Client: The target is diphthamide biosynthesis protein 4 from Clavispora lusitaniae.

Target sequence: MSSHYAVLGVSPSASPEDIRAAYRSLLLTSHPDKTGGAVARISVSRLKEAYEALSDPQCRAQYDKKLGSHSRPFLGSGLDSYTLETFVETDGIWARDCPRCSAQAAIALTEADLEAGTPDGAGGLQLAAPCSSCSLWITVQYEEVEESE

Starting minibinder: SYEEQMEKELAMKERNLEEAREIYEEFKDASEEERKQIRKDYEKIRKRQFKEETKVFRKVLKRQQEEQVDAKEDFKEMQRLTDQKVEVMKLMQ

In silico complex, binder last:
């Protein structure tokens, strides 16, 4: 997990109520010593930091800017958001069934599509993708692995 | 401009929804053989609609970013029209 949004398990487009609910759920079920693992970022301290950064609109805007994201309107505001993890990859094509009309593999992305993604304001990337059956548009969020490592 | 492209997209979706409703009116009272033909004809229409709508919406997205427009309410309206078309499409499946 690399962003405050990822720490809370919510999309960058999550509502304040979704952010609050995620924070409370994780806080109630998390114990600092039990979150274990070499790269764990779900300590109570980290959860609190993520919530404080995202719960206030001004802090949230500053956080998005700090990640190298720009002050541009968030692409996909008003569109439902899905992670690339909900897609199935085969031979460089990521596809999933449409969440609205259920058409099989109707939302498909190539590597070129993913390379053209824009910052999502949370340290990752996003793009808009259509369903070829019903013309529904969704936002797809995914990780950029080029961090300062 | 964003506003021009968004108005165009919404108008397209309204027309395409109305077209689907008109096709359903023919479909609901049709024989099974006529329904098979209507589904084939609608599939061609749907593919054309997809190409035209996606072409315009990609311009909407480009203009939104360039002009820094808050498009939330416009995109919600677009999705509402899409939802209504999906409901009509389900009736013809």
């Amino acid at each position: 997990m690399s962003s405050h949004y990822a720490v809370l398990g919510v999309s960058p487009s999550a509502s304040p109520e979704d952010i609050r609910a995620a924070y409370r759920s994780l806080l109630l079920t998390s114990h600092p010593d039990k979150t274990g693992g070499a790269v764990a970022r779900i300590s109570v301290s980290r959860l609190k930091e993520a919530y404080e950064a995202l719960s206030d609109p001004q802090c949230r805007a500053q956080y998005d800017k700090k990640l190298g994201s720009h002050s541009r309107p968030f692409l996909g505001s008003g569109l439902d958001s899905y992670t690339l993890e909900t897609f199935v990859e085969t031979d460089g094509i990521w596809a999933r069934d449409c969440p609205r009309c259920s058409a099989q593999a109707a939302i498909a992305l190539t590597e070129a599509d993913l390379e053209a993604g824009t910052p999502d304001g949370a340290g990752g990337l996003q793009l808009a993708a259509p369903c070829s059956s019903c013309s529904l548009w969704i936002t797809v969020q995914y990780e950029e692995v080029e961090e300062s490592e | 401009s964003y506003e021009e492209q968004m108005e165009k997209e919404l108008a397209m979706k309204e027309r395409n929804l109305e077209e689907a409703r008109e096709i359903y009116e023919e479909f609901k009272d049709a024989s099974e053989e006529e329904r098979k033909q209507i589904r084939k004809d609608y599939e061609k229409i749907r593919k054309r609609q997809f190409k035209e709508e996606t072409k315009v919406f990609r311009k909407v997205l480009k203009r939104q970013q360039e002009e820094q427009v808050d498009a939330k309410e416009d995109f919600k309206e677009m999705q509402r029209l899409t939802d209504q078309k999906v409901e009509v499409m389900k009736l013809m499946q």

Consultant: All the structures and binding effects discussed here are computed predictions, not laboratory measurements.

Client: Up, down, or flat: how does the binder variant F57K/R58I/F75W affect binding?

Consultant: Sharply down, in the prediction. In the parent sequence, Phe57 and Arg58 on helix 2 rest against the target's Trp137, while Phe75 on helix 3 covers target Gly78 and Leu79. The variant cannot be placed reliably, so its contacts are unknown. A charged lysine may be a poor substitute for a ring beside Trp137, but no single mutation can be blamed.

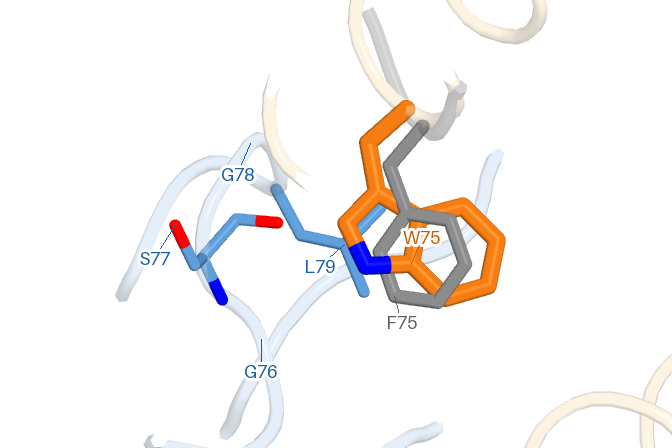
F75W is overlaid on the parent's pose near target Gly78 and Leu79, with the old side chain gray, the new one orange and target residues blue. In every panel, a dashed line is a polar contact in that particular model; the text goes by what most predictions agree on, which may be fewer bonds.

Client: Is the F57W variant a stronger binder?

Consultant: No, it's predicted to be far weaker. The new tryptophan still meets target Trp137, but the binder's Arg58 no longer does. Binder Arg46 gains a hydrogen bond to target Ser133, yet loses its packing there and its bond to the Ser132 backbone. The larger ring probably disturbs how helix 2 sits.

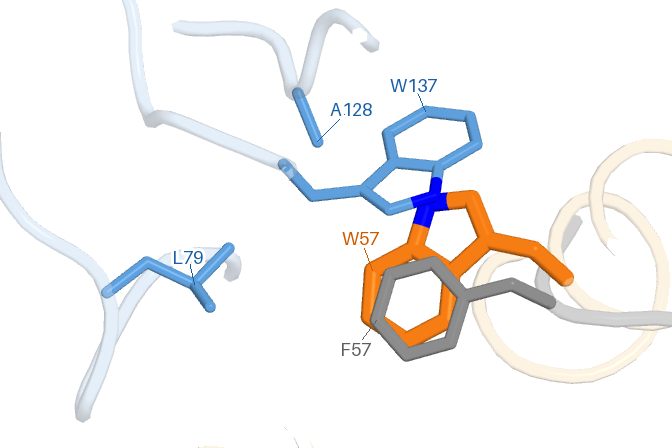
F57W is shown with target Leu79, Ala128 and Trp137.

Client: True or false: compared with the parent sequence, E53L/F57Y/V86I changes binding very little.

Consultant: False; predicted binding deteriorates. Leucine cannot make the hydrogen bond that Glu53 offers target Ser135. Tyr57 stays against target Trp137, while Ile86 on helix 3 keeps target Cys134 and trades Cys101 for Arg100. The binder's Arg46 and Arg58 lose the same contacts as with F57W, which hints that enlarging residue 57 is unhelpful, though the missing hydrogen bond could also matter.

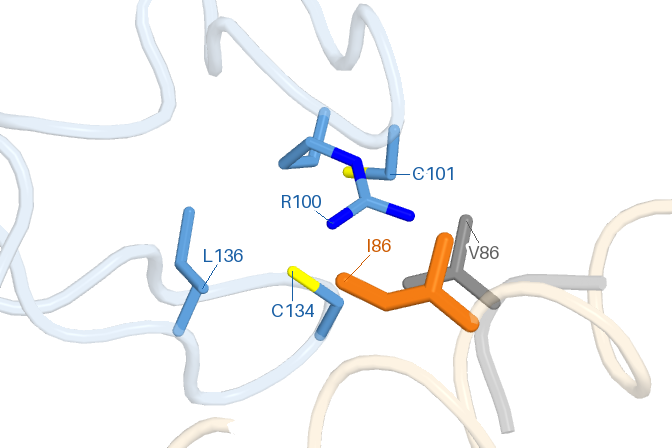
V86I is shown with target Arg100, Cys101, Cys134 and Leu136.

Client: Does F57V/Q68L/V69I cost us anything in binding?

Consultant: Yes, a great deal of predicted binding is lost. In the parent's loop, Gln68 lies against target Arg72 and Val69 grazes target Pro73. No trustworthy arrangement emerges for the variant. Valine may be too short to replace Phe57 against target Trp137, but its effect cannot be separated from the loop mutations.

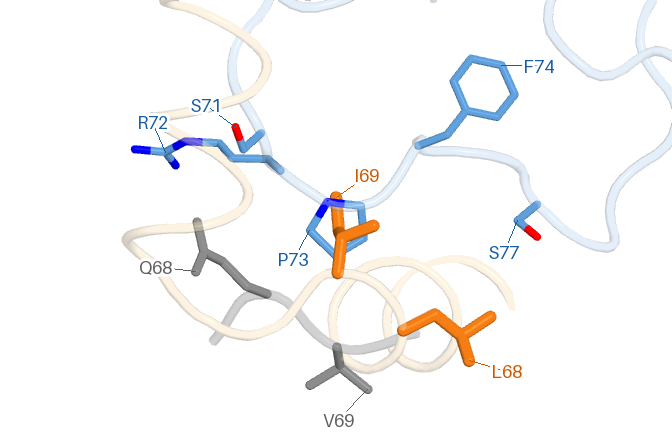
Q68L/V69I is overlaid on the parent's pose near target Arg72, Pro73 and Phe74.

Client: With Q65L, is binding tightened or loosened?

Consultant: Tightened, by the look of the prediction. Gln65 on helix 2 only brushes target Leu75, whereas leucine settles against both Phe74 and Leu75. A nonpolar side chain plausibly suits this greasy stretch of target loop by shielding it from water. Q65L joins the parent sequence.

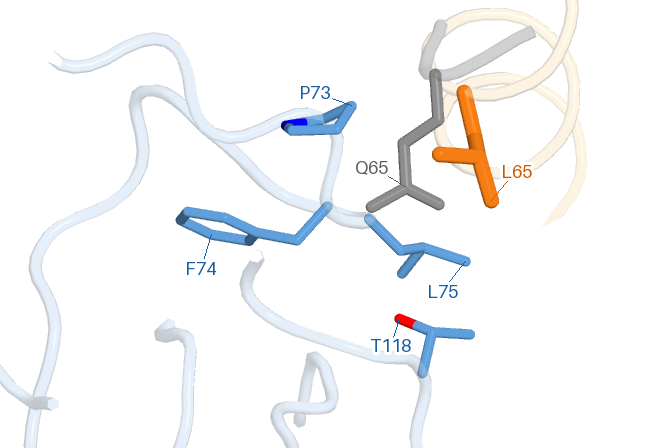
Q65L is shown with target Pro73, Phe74, Leu75 and Thr118.

Client: Up, down, or flat: what does R46L/L61I/D83Q do to binding?

Consultant: Far down, as modelled. Arg46 on helix 2 hydrogen-bonds to the backbone of target Ser132 and Ser133, which a leucine side chain cannot do. Ile61 keeps target Leu75 and Ala128 but loses Trp137. On helix 3, Asp83's salt bridge to target Arg100 becomes a neutral glutamine's hydrogen bond. Binder Gln64 also loses its bonds to the target backbone, although Gln79 gains one. The polar losses are a likely cause, but none is isolated.

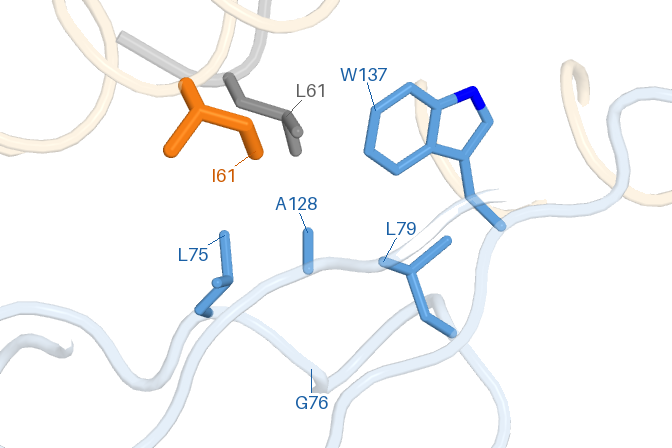
L61I is shown with target Leu75, Ala128 and Trp137.

Client: Is the L61I/L65E/E87N variant a stronger binder?

Consultant: No, it's expected to bind about as well. Ile61 retains only target Leu75, and Glu65 leaves target Phe74 and Leu75. Asn87 hydrogen-bonds to target Arg100 where Glu87 forms a salt bridge. New contacts from the binder's Lys13, Lys72 and Gln79 may compensate. Since L61I is tolerated here, R46L and D83Q become the likelier culprits in the previous variant. The parent sequence stays.

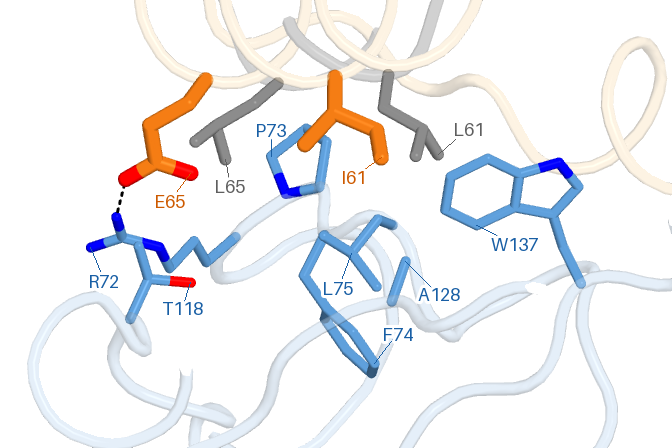
L61I/L65E is shown with target Phe74, Leu75, Thr118, Ala128 and Trp137.

Client: True or false: L61Q/F75A/V86A changes binding very little.

Consultant: False; computed binding deteriorates badly. Phe75 spans the target loop from Gly76 to Leu79, while alanine reaches only Gly78. Ala86 gives up valine's contacts with target Arg100, Cys101 and Cys134. Gln61 bonds to the backbone of target Ala128 but leaves Leu75 and Trp137. The binder shifts, its Arg58 moving off target Trp137 to pair with Asp113. Stripping three hydrophobic side chains together probably removes the packing that holds it in place.

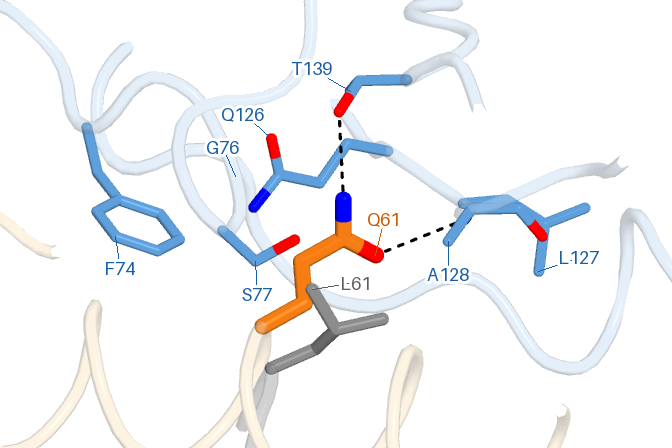
L61Q is shown near target Leu127 and Ala128, with the old binder overlaid on the new pose.

Client: Does E9M/K72E/E87D cost us anything in binding?

Consultant: No, it gains predicted binding. Residue 9 on helix 1 has no lasting target contact either way. On helix 3, Lys72 only skims target Gly78, whereas Glu72 rests on Ser77, and the shorter Asp87 keeps the salt bridge to target Arg100. The binder's Lys13 bonds to the backbone of target Ser135, and its Lys76 meets Gly78. Binder Gln64 switches its backbone partner from Ser77 to Phe74, while Leu61 loses target Trp137. Helix 3 may be seated better, but the credit belongs to the set, and all three mutations enter the parent sequence.

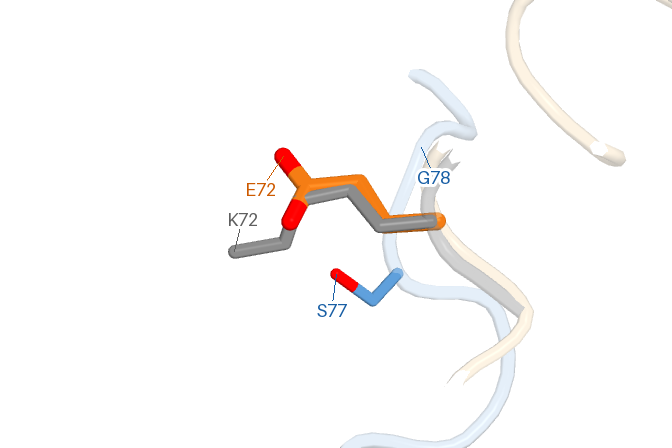
K72E is shown near target Ser77 and Gly78, with the old binder overlaid on the new pose.

Client: With R63E, is binding tightened or loosened?

Consultant: Seemingly neither, in the prediction. Neither arginine nor glutamate at this helix 2 position engages the target steadily, which probably explains why reversing the charge matters so little.

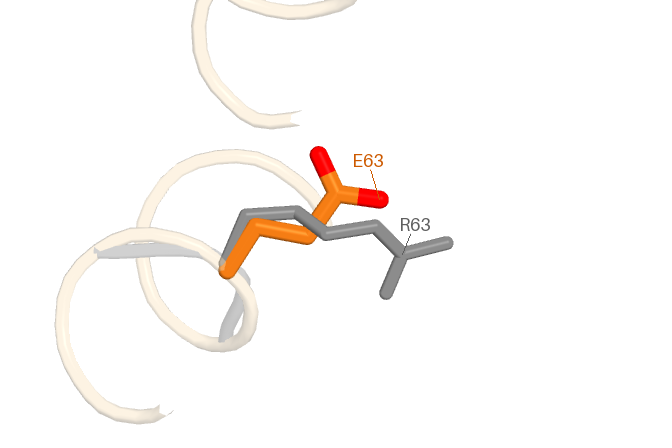
R63E is shown with the old binder overlaid on the new pose and no target residue close enough to draw.

Client: Up, down, or flat: how does F27Y/L65Q/Q79N affect binding?

Consultant: Flat, as computed. Residue 27 on helix 1 stays out of the interface. Gln65 exchanges leucine's contact with target Leu75 for a faint one with Thr118, and binder Gln64 loses its bond to target Phe74. On helix 3, Asn79 keeps glutamine's hydrogen bond to the backbone of target Trp137, while leaning on Leu136 instead of Leu79. None of these mutations is kept.

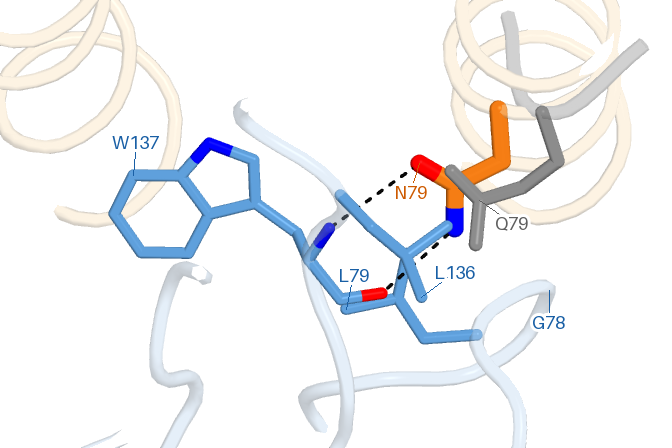
Q79N is shown with target Gly78, Leu79, Leu136 and Trp137.

Client: Is the variant with L65Q alone a stronger binder?

Consultant: No, it's predicted to bind about as well. Gln65 again leaves target Leu75 and hardly reaches Thr118. This undoes an earlier gain at no evident cost, which the contacts don't explain. Leucine's benefit may depend on the surrounding sequence, which now includes E9M/K72E/E87D. The parent sequence keeps Leu65.

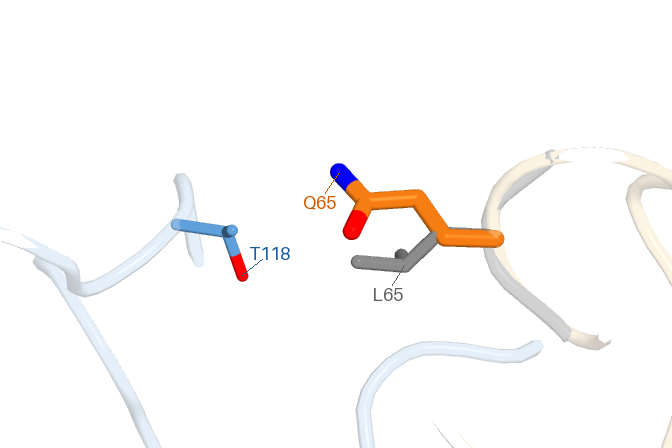
L65Q is shown near target Thr118, with the old binder overlaid on the new pose.

Client: True or false: Q79N by itself changes binding very little.

Consultant: True, according to the prediction. Gln79 lies against target Leu79 and bonds to the Trp137 backbone, while the shorter asparagine here makes only glancing contacts. That hydrogen bond appears dispensable, perhaps because water can satisfy the same groups.

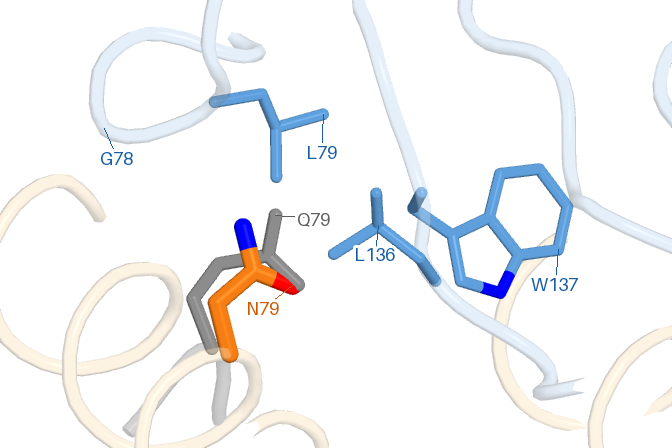
Q79N is shown beside target Gly78, Leu79, Leu136 and Trp137.

Client: Does E66Q cost us anything in binding?

Consultant: No cost; modelled binding holds. Residue 66 on helix 2 has no persistent target partner, charged or neutral. Binder Lys85 loses its hydrogen bond to the backbone of target Cys134, apparently without consequence.

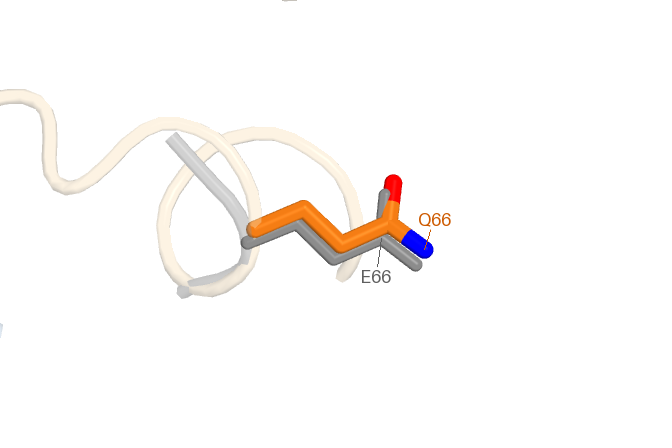
E66Q is shown with the old binder overlaid on the new pose and no target residue within drawing range.

Client: With Q68K, is binding tightened or loosened?

Consultant: Neither, going by the prediction. Although Gln68 meets target Arg72 in the starting design, it has no stable contact in the current parent sequence, and lysine finds none either. Binder Lys76 also slips off target Gly78, with little apparent effect.

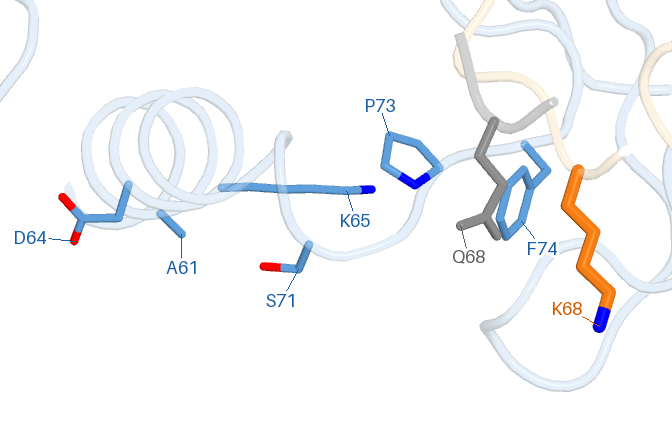
Q68K is shown with target Asp64, Lys65, Ser71, Pro73 and Phe74.

Client: Up, down, or flat: how does Q79S affect binding?

Consultant: Flat, as predicted. Serine only grazes target Gly78 and Leu79 and loses glutamine's bond to the Trp137 backbone. Together with Q79N, this suggests that position 79 tolerates smaller polar side chains despite sitting in the interface.

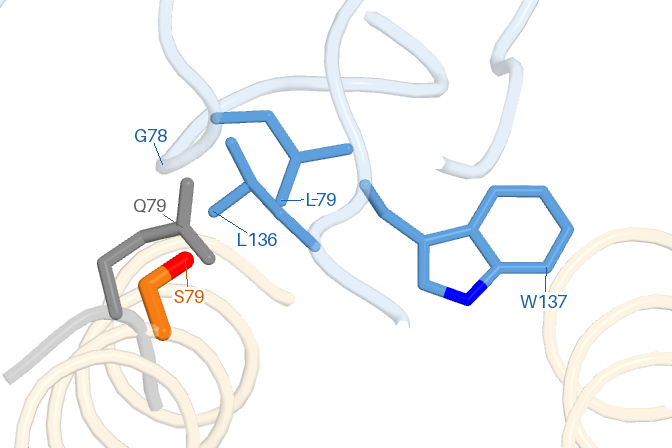
Q79S is shown with target Gly78, Leu79, Leu136 and Trp137.

Client: Which design is best overall?

Consultant: The one carrying E9M/Q65L/K72E/E87D. It is predicted to bind far better than the start, with a confidently modelled interface.

Final sequence: SYEEQMEKMLAMKERNLEEAREIYEEFKDASEEERKQIRKDYEKIRKRQFKEETKVFRKVLKRQLEEQVDAEEDFKEMQRLTDQKVDVMKLMQ

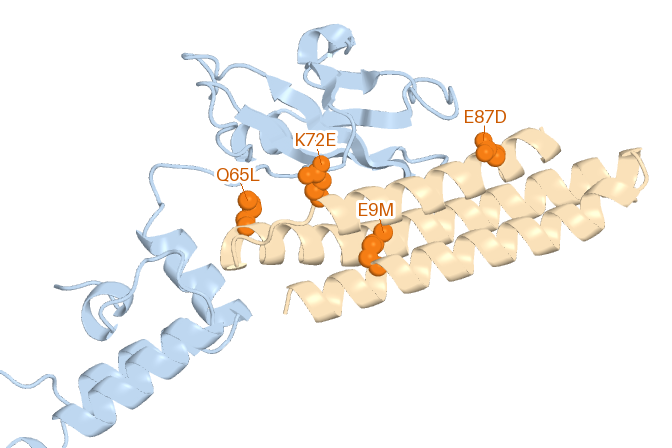
The final complex is shown with the target pale blue, the binder pale orange and the side chains of E9M/Q65L/K72E/E87D as orange spheres.

Client: What does this target want from a binder?

Consultant: The predictions favor a hydrophobic face on helices 2 and 3. The binder's Thr54, Phe57, Arg58 and Met78 gather around target Trp137, and its Phe50 covers Pro130 to Ser132. They also favor an aliphatic residue at 61 against target Leu75, phenylalanine at 75 along the target's Gly76 to Leu79 loop, and valine at 86 beside target Cys101 and Cys134. Leucine at 65 helps in one setting but seems optional later.

Around that face, they favor binder Arg46 bonding to the target backbone at Ser133, and acidic residues at 83 and 87 facing target Arg100. The binder's Met9, Glu72 and Asp87 are supported only as a group. Its positions 63, 66, 68 and 79 accept the polar replacements tried, without gain.

The clearest thing to avoid is tryptophan at 57, and every variant that replaces Phe57 fares worse. On the evidence of combined mutations, the predictions also argue against removing the hydrophobic bulk at 61, 75 and 86 together, or giving up both Arg46 and Asp83.